The starting design was a 123-residue nanobody, modelled against a CSD domain-containing protein with its framework over a helical patch and its CDR3 alongside the target's last strand.

Target sequence: MPTGTIARLLIDKGFGFIRDESGIEHFFHRSAVRGAVFELLREGQRVEFTSEDSTKGPRAGDVRLIES

Starting design: EVQLVESGGGLVKPGGSLRLSCAASGFTVSKSITAWFRQAPGKEREFVSAIYRSGTTEYADSVKGRFTISRDNAKNSLYLQMNSLRAEDTAVYYCAALIGPRGSPSGVYELVWGQGTLVTVSS

Folding the sequences together gives this model.
């Protein structure tokens, strides 16, 4: 599973970005969060995720907190 | 068995205070991310406050300065002190815990909710 760090959160807008090990940012919507609730996420937390390319760049799915 | 039980809800006049309690069993509150959410009739559940494993706290803008989250590790409990209550604070309040991998049977973070306690602020 790809892993990364939550780089930005726009809690009021319901989305954020994950920076992966290579420094690439992946967009994620609140609906992609699993095993947690979006409002409890914070910048700097470690996550695992799936990613796919989209017309607006990499998009993350199945975002899960991992122990850091 | 993991469980969260809220108490302390009730009817209170605007400007009044209430203290909500959340008793946890089956996991350790101080090793988890714990939080309060609320849901008013006809509205989506919204974040109220959280206390992280480090003891760092966060509050929704609508409650900053009026609500205080705390925990008591000896009683394995989470609290929400609510002051200067307003009609718009009327909601069912839910205790929630995000239990980390070391405290979870599944080895991953798990989200657990309480049953809710009703707070009604009415003149």
């Amino acid at each position: 599973m790809p892993t990364g760090t939550i780089a930005r959160l726009l809690i009021d807008k319901g989305f954020g970005f994950i920076r992966d090990e290579s420094g690439i940012e992946h967009f994620f919507h609140r609906s992609a969060v699993r095993g947690a609730v979006f409002e409890l996420l914070r910048e700097g937390q470690r996550v695992e995720f799936t990613s796919e390319d989209s017309t607006k760049g990499p998009r993350a799915g199945d975002v899960r907190l991992i122990e850091s | 068995e993991v469980q969260l039980v809220e108490s302390g809800g009730g009817l209170v006049k605007p400007g009044g205070s209430l203290r909500l309690s959340c008793a946890a069993s089956g996991f350790t509150v101080s090793k988890s991310i714990t939080a309060w959410f609320r849901q008013a009739p006809g509205k989506e559940r919204e974040f109220v406050s959280a206390i992280y494993r480090s003891g760092t706290t966060e509050y929704a803008d609508s409650v900053k300065g009026r609500f205080t989250i705390s925990r008591d590790n000896a009683k394995n409990s989470l609290y929400l002190q609510m002051n200067s209550l307003r009609a718009e604070d009327t909601a069912v309040y839910y205790c929630a815990a995000l239990i980390g991998p070391r405290g979870s049977p599944s080895g991953v973070y798990e989200l657990v909710w309480g049953q809710g306690t009703l707070v009604t602020v009415s003149s």

Residues were numbered sequentially along each chain, not by an antibody scheme. Binder A35, F37, F47 and L98 surrounded target L40, whose backbone formed a hydrogen bond with binder Y52. Binder Y109 lay across target L65, I66 and E67, and binder R53 formed a salt bridge with that glutamate. All structures and changes in binding were computed, and none was measured. Each variant was made from the best design so far, termed the template, and mutations were kept only where stated.

With I33L, recognition of the target was predicted to deteriorate sharply. In CDR1, I33 had only grazed target L40 and Q45, and the leucine variant could not be placed reliably. Since the two side chains are isomers, shape probably mattered more than hydrophobicity.

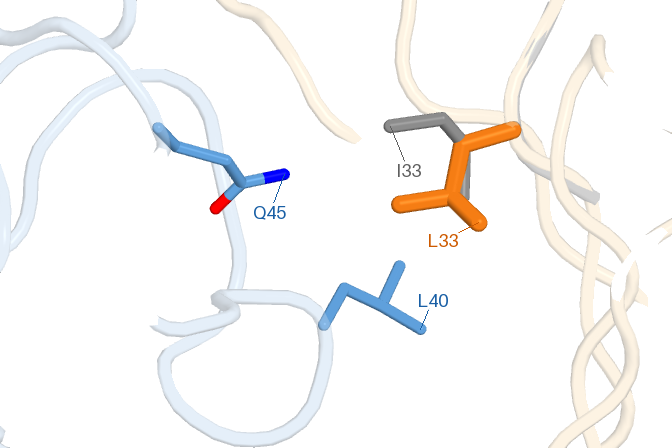
I33L laid onto the template's pose, with the old side chain gray, the new one orange and target L40 and Q45 blue. These views use one predicted model apiece and draw its polar contacts as dashes; a bond that most other predictions lack is treated as absent in the text.

The variant combining Y109S and L111V performed far worse than the template in prediction. These CDR3 residues had covered target L65 to E67 and A36, respectively, and no dependable pose remained once both were shortened. Lost packing was a plausible cause, although neither mutation was isolated.

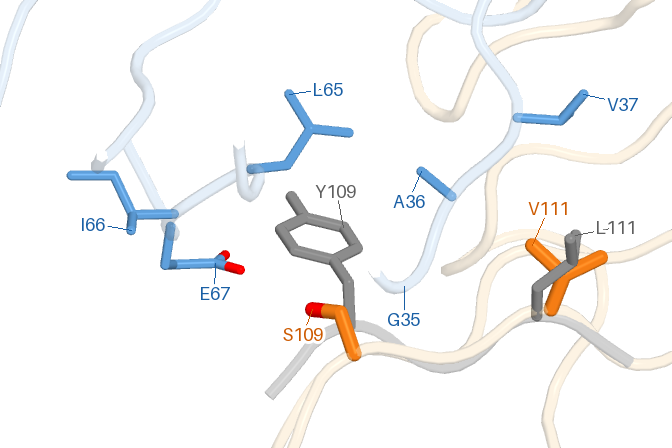
Y109S and L111V laid onto the template's pose, with target G35 to V37 and L65 to E67.

Against the template, Y52D likely tied on predicted binding and was not kept. The CDR2 tyrosine had bonded to the backbone of target L40 and leaned on R42, which the aspartate merely brushed. The pose shifted: binder A35 and F47 left target L40 and the R53 salt bridge broke, while binder L98 reached target L65 and binder W113 met target V37. These gains may have offset the losses.

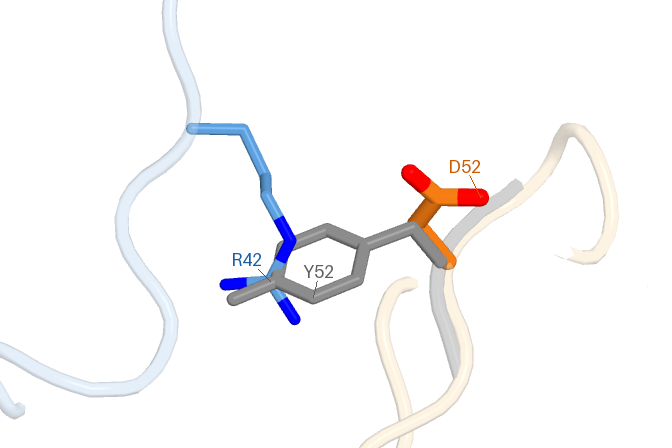
Y52D beside target R42, with the template laid onto the new pose.

Predicted affinity after L111F stood far below that of the template. The leucine had rested on target A36, whereas the phenylalanine variant had no trustworthy placement. A rigid aromatic ring was perhaps too bulky to fit beside this target loop.

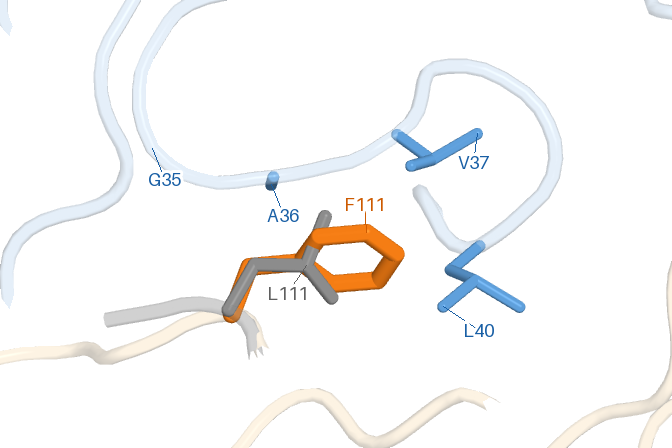
L111F with target G35, A36, V37 and L40.

With A50L, computed recognition deteriorated greatly. The CDR2 alanine had sat at the edge of contact with target L40, and its replacement left the binding mode uncertain. The larger side chain may have crowded the space that received L40.

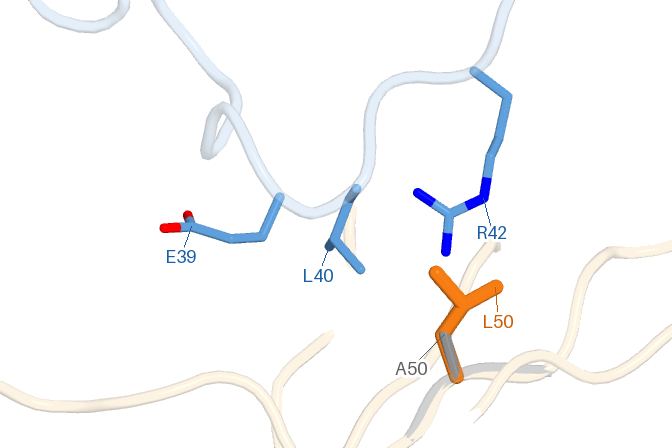
A50L laid onto the template's pose, near target E39, L40 and R42.

The E110Q variant was predicted to perform much worse than the template. This CDR3 glutamate had made only marginal contact with target G35, yet its neutral counterpart yielded no reliable complex. The contacts did not explain the loss.

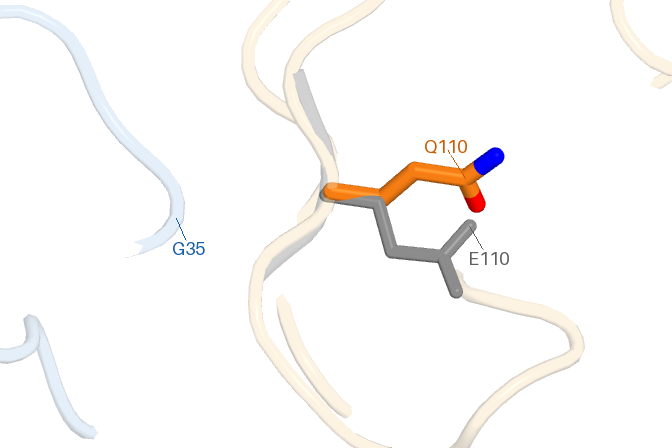
E110Q laid onto the template's pose, near target G35.

S106G with Y109F likely won on predicted binding, and this variant became the template. In CDR3, S106 had lacked a steady partner, whereas G106 formed a backbone hydrogen bond with target E67. F109 preserved the tyrosine's packing on target L65, I66 and E67 and added a backbone bond to L65. Glycine's flexibility or removal of the tyrosine hydroxyl may have let the loop pair more closely with the target backbone, but their contributions could not be separated.

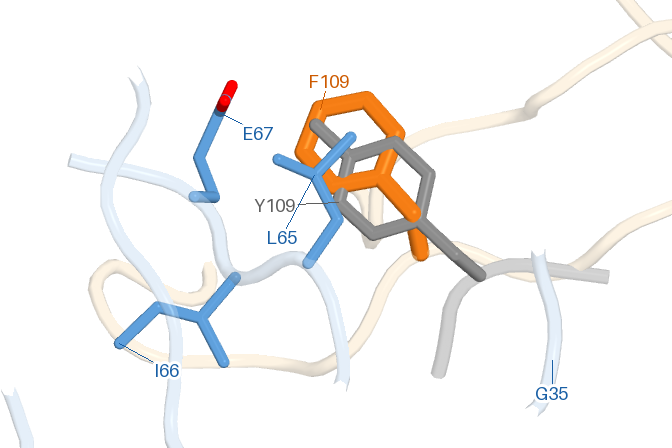
Y109F with target G35, L65, I66 and E67.

Modelled affinity after G107P fell far below that of the template. The proline retained the glycine's backbone bond to target E67 and added packing on I66, while binder E58 gained a salt bridge with target R42. However, neighbouring binder G106 lost its bond to E67. Proline's restricted backbone probably distorted this stretch of CDR3 at a cost the new contacts did not repay.

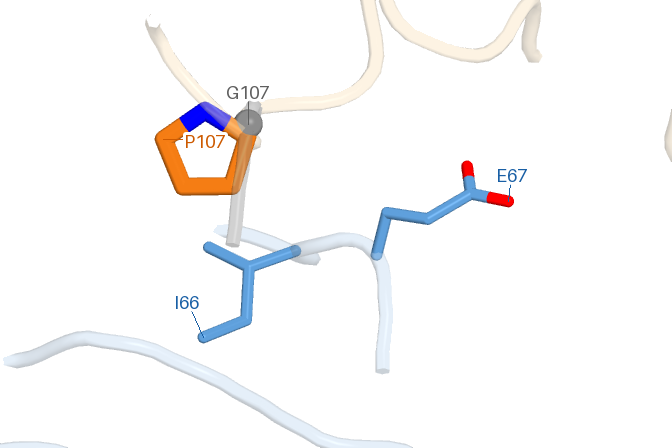
G107P with target I66 and E67.

With L111Y, recognition was expected to worsen severely. In the template, L111 had formed a backbone bond with target G35 and touched A36, but the tyrosine variant found no convincing pose. Like the phenylalanine result, this suggested too little room for a ring.

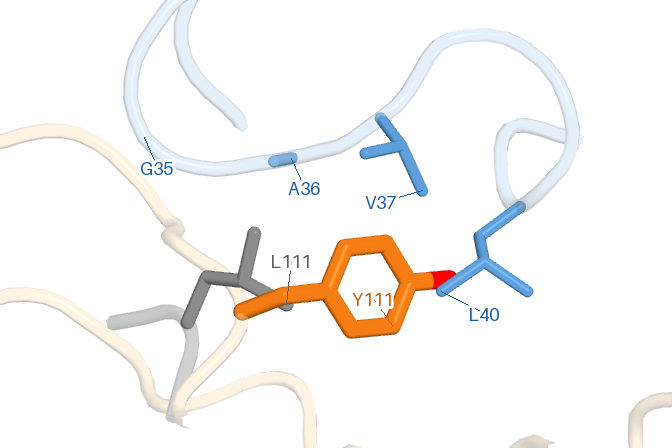
L111Y laid onto the template's pose, with target G35, A36, V37 and L40.

The I33R variant fared far worse than the template in prediction. The isoleucine had lightly touched target L40, Q45 and L65, and with arginine the complex could not be defined. A long, charged side chain presumably suited this largely nonpolar corner poorly, though the earlier leucine result indicated that fit also mattered.

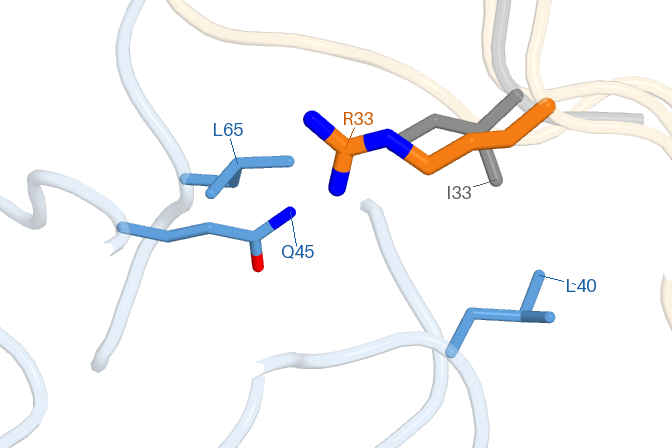
I33R with target L40, Q45 and L65.

Against the template, L111D likely won on computed binding and was carried forward. The aspartate kept the backbone bond to target G35 and packed against that glycine instead of A36. Elsewhere, binder E58 gained a salt bridge with target R42, and binder V108 and W113 met target E48 and V37, respectively. A compact, polar side chain may have fitted the target loop better, allowing the wider interface to settle.

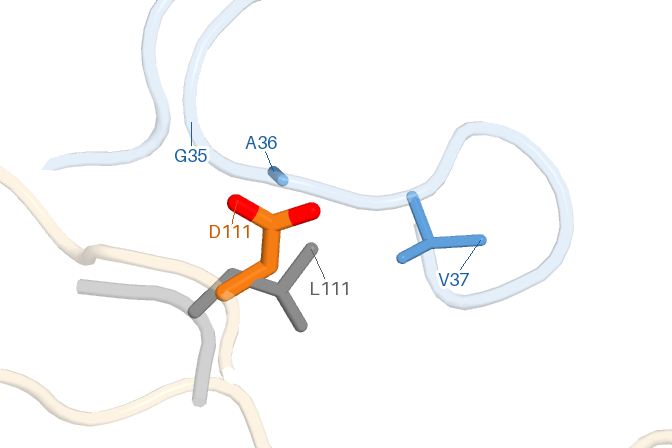
L111D with target G35, A36 and V37.

Expected affinity after I33V and A35K stood far below that of the template. Both CDR1 residues had pressed against target L40, and the double mutant lacked a credible pose. Burying a lysine beside that leucine would probably be costly, but the shorter valine could also have contributed.

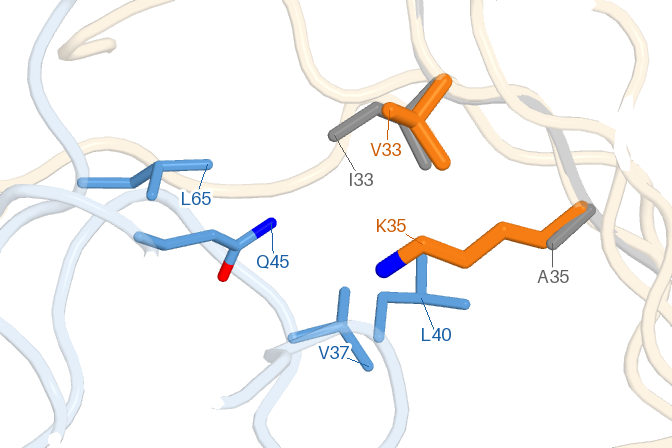
I33V and A35K laid onto the template's pose, with target V37, L40, Q45 and L65.

With F109V, predicted recognition deteriorated steeply. The valine maintained the backbone bond to target L65 and still touched L65 and E67, but it no longer reached I66. Backbone pairing therefore seemed insufficient without a broad side chain spanning this segment.

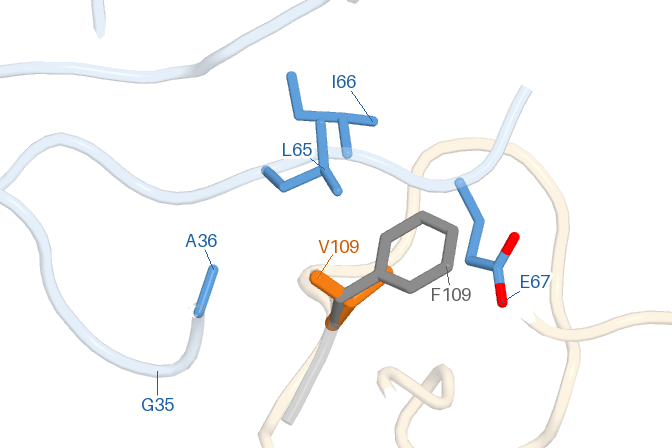
F109V with target G35, A36 and L65 to E67.

The G100S variant was predicted to perform better than the template and replaced it. The CDR3 glycine had made no persistent contact, whereas the serine formed a hydrogen bond with target E67. A small hydroxyl group is a natural partner for glutamate, and the new bond apparently outweighed the loss of contact between binder V108 and target E48.

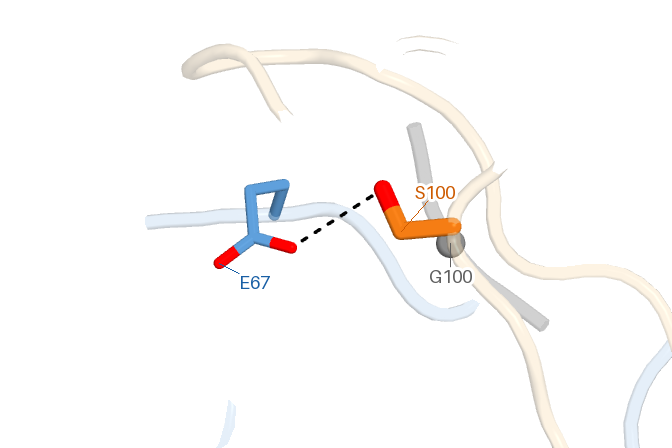
G100S with target E67.

Y52H with G103K likely lost to the template on modelled binding. The histidine packed against target R42 and hydrogen-bonded to it, but gave up the tyrosine's packing on L40 and its bond to that backbone. In CDR3, G103 had skimmed target E67, and the lysine found no lasting partner despite its complementary charge. Either mutation could have caused the decline.

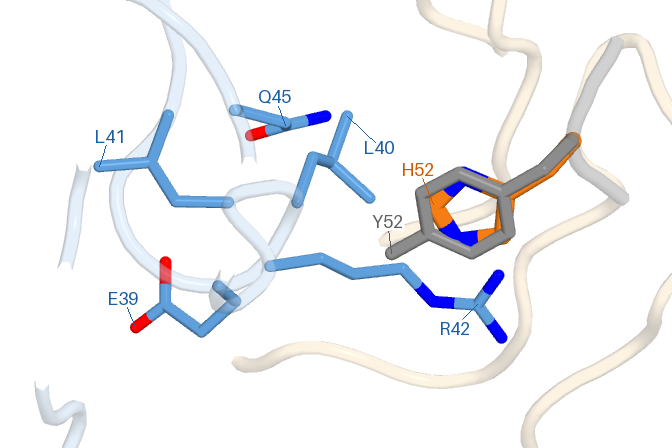
Y52H with target E39 to R42 and Q45.

Computed affinity after F109D and D111H lay far below that of the template. The original residues had supplied packing and backbone bonds at target L65 and G35, respectively, and no reliable arrangement emerged without them. Removing the ring at binder position 109 and adding one at 111 both resembled earlier unfavorable mutations, so neither could be singled out.

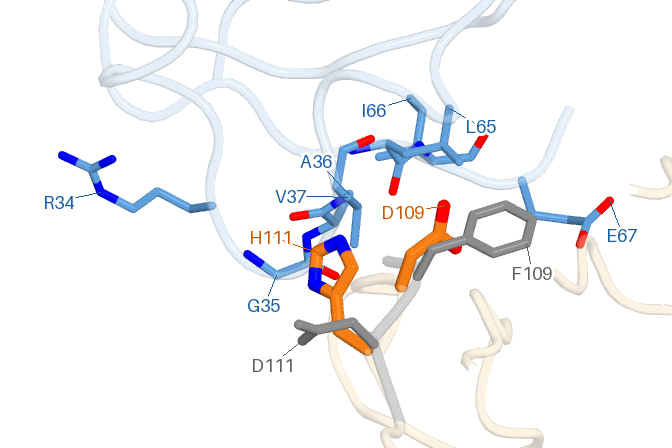
F109D and D111H laid onto the template's pose, with target R34 to V37 and L65 to E67.

With F109H, recognition was predicted to deteriorate greatly. The phenylalanine had spanned target L65 to E67, whereas the histidine variant could not be positioned with confidence. Its smaller, more polar ring was probably a poor match for the nonpolar L65 and I66.

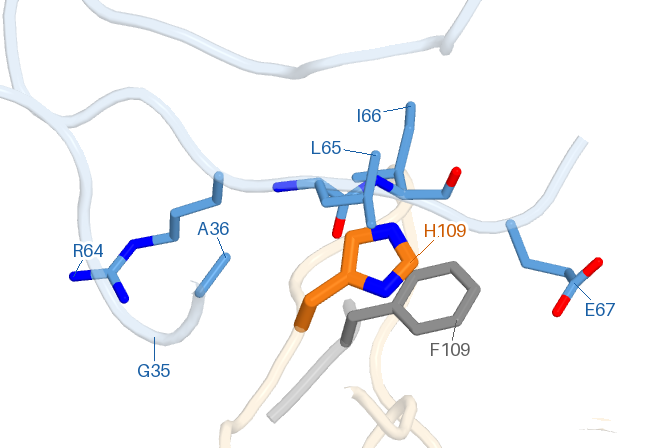
F109H laid onto the template's pose, with target G35, A36 and R64 to E67.

The best design overall carried G100S, S106G, Y109F and L111D, all in CDR3. Its predicted binding ranked far above that of the starting design, and its interface was modelled with confidence.

Final design: EVQLVESGGGLVKPGGSLRLSCAASGFTVSKSITAWFRQAPGKEREFVSAIYRSGTTEYADSVKGRFTISRDNAKNSLYLQMNSLRAEDTAVYYCAALISPRGSPGGVFEDVWGQGTLVTVSS

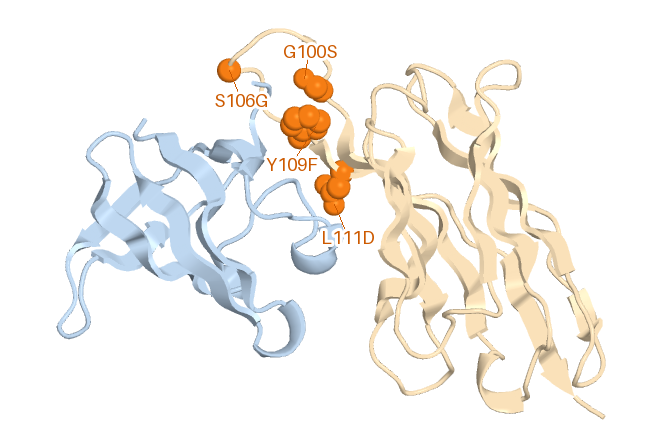
The whole final complex, with the target pale blue, the binder pale orange and the side chains that differ from the start as orange spheres.

Taken together, the predictions favored a closely fitted nonpolar pocket for target L40, built from binder I33, A35, F37, F47 and L98, with a small residue at 50. Binder Y52 bordered this pocket, although aspartate was tolerated there in a shifted pose. They also favored a CDR3 that paired backbone to backbone with the target: glycines at 106 and 107 against target E67, a large hydrophobic ring at 109 over target L65 and I66, and a compact aspartate at 111 beside target G35. Binder R53 and S100 supplied a positive charge and a hydroxyl for target E67. The predictions argued against reshaping or charging the pocket's lining, placing proline at binder position 107, using smaller residues at 109, replacing E110 with glutamine, and introducing aromatic bulk at 111.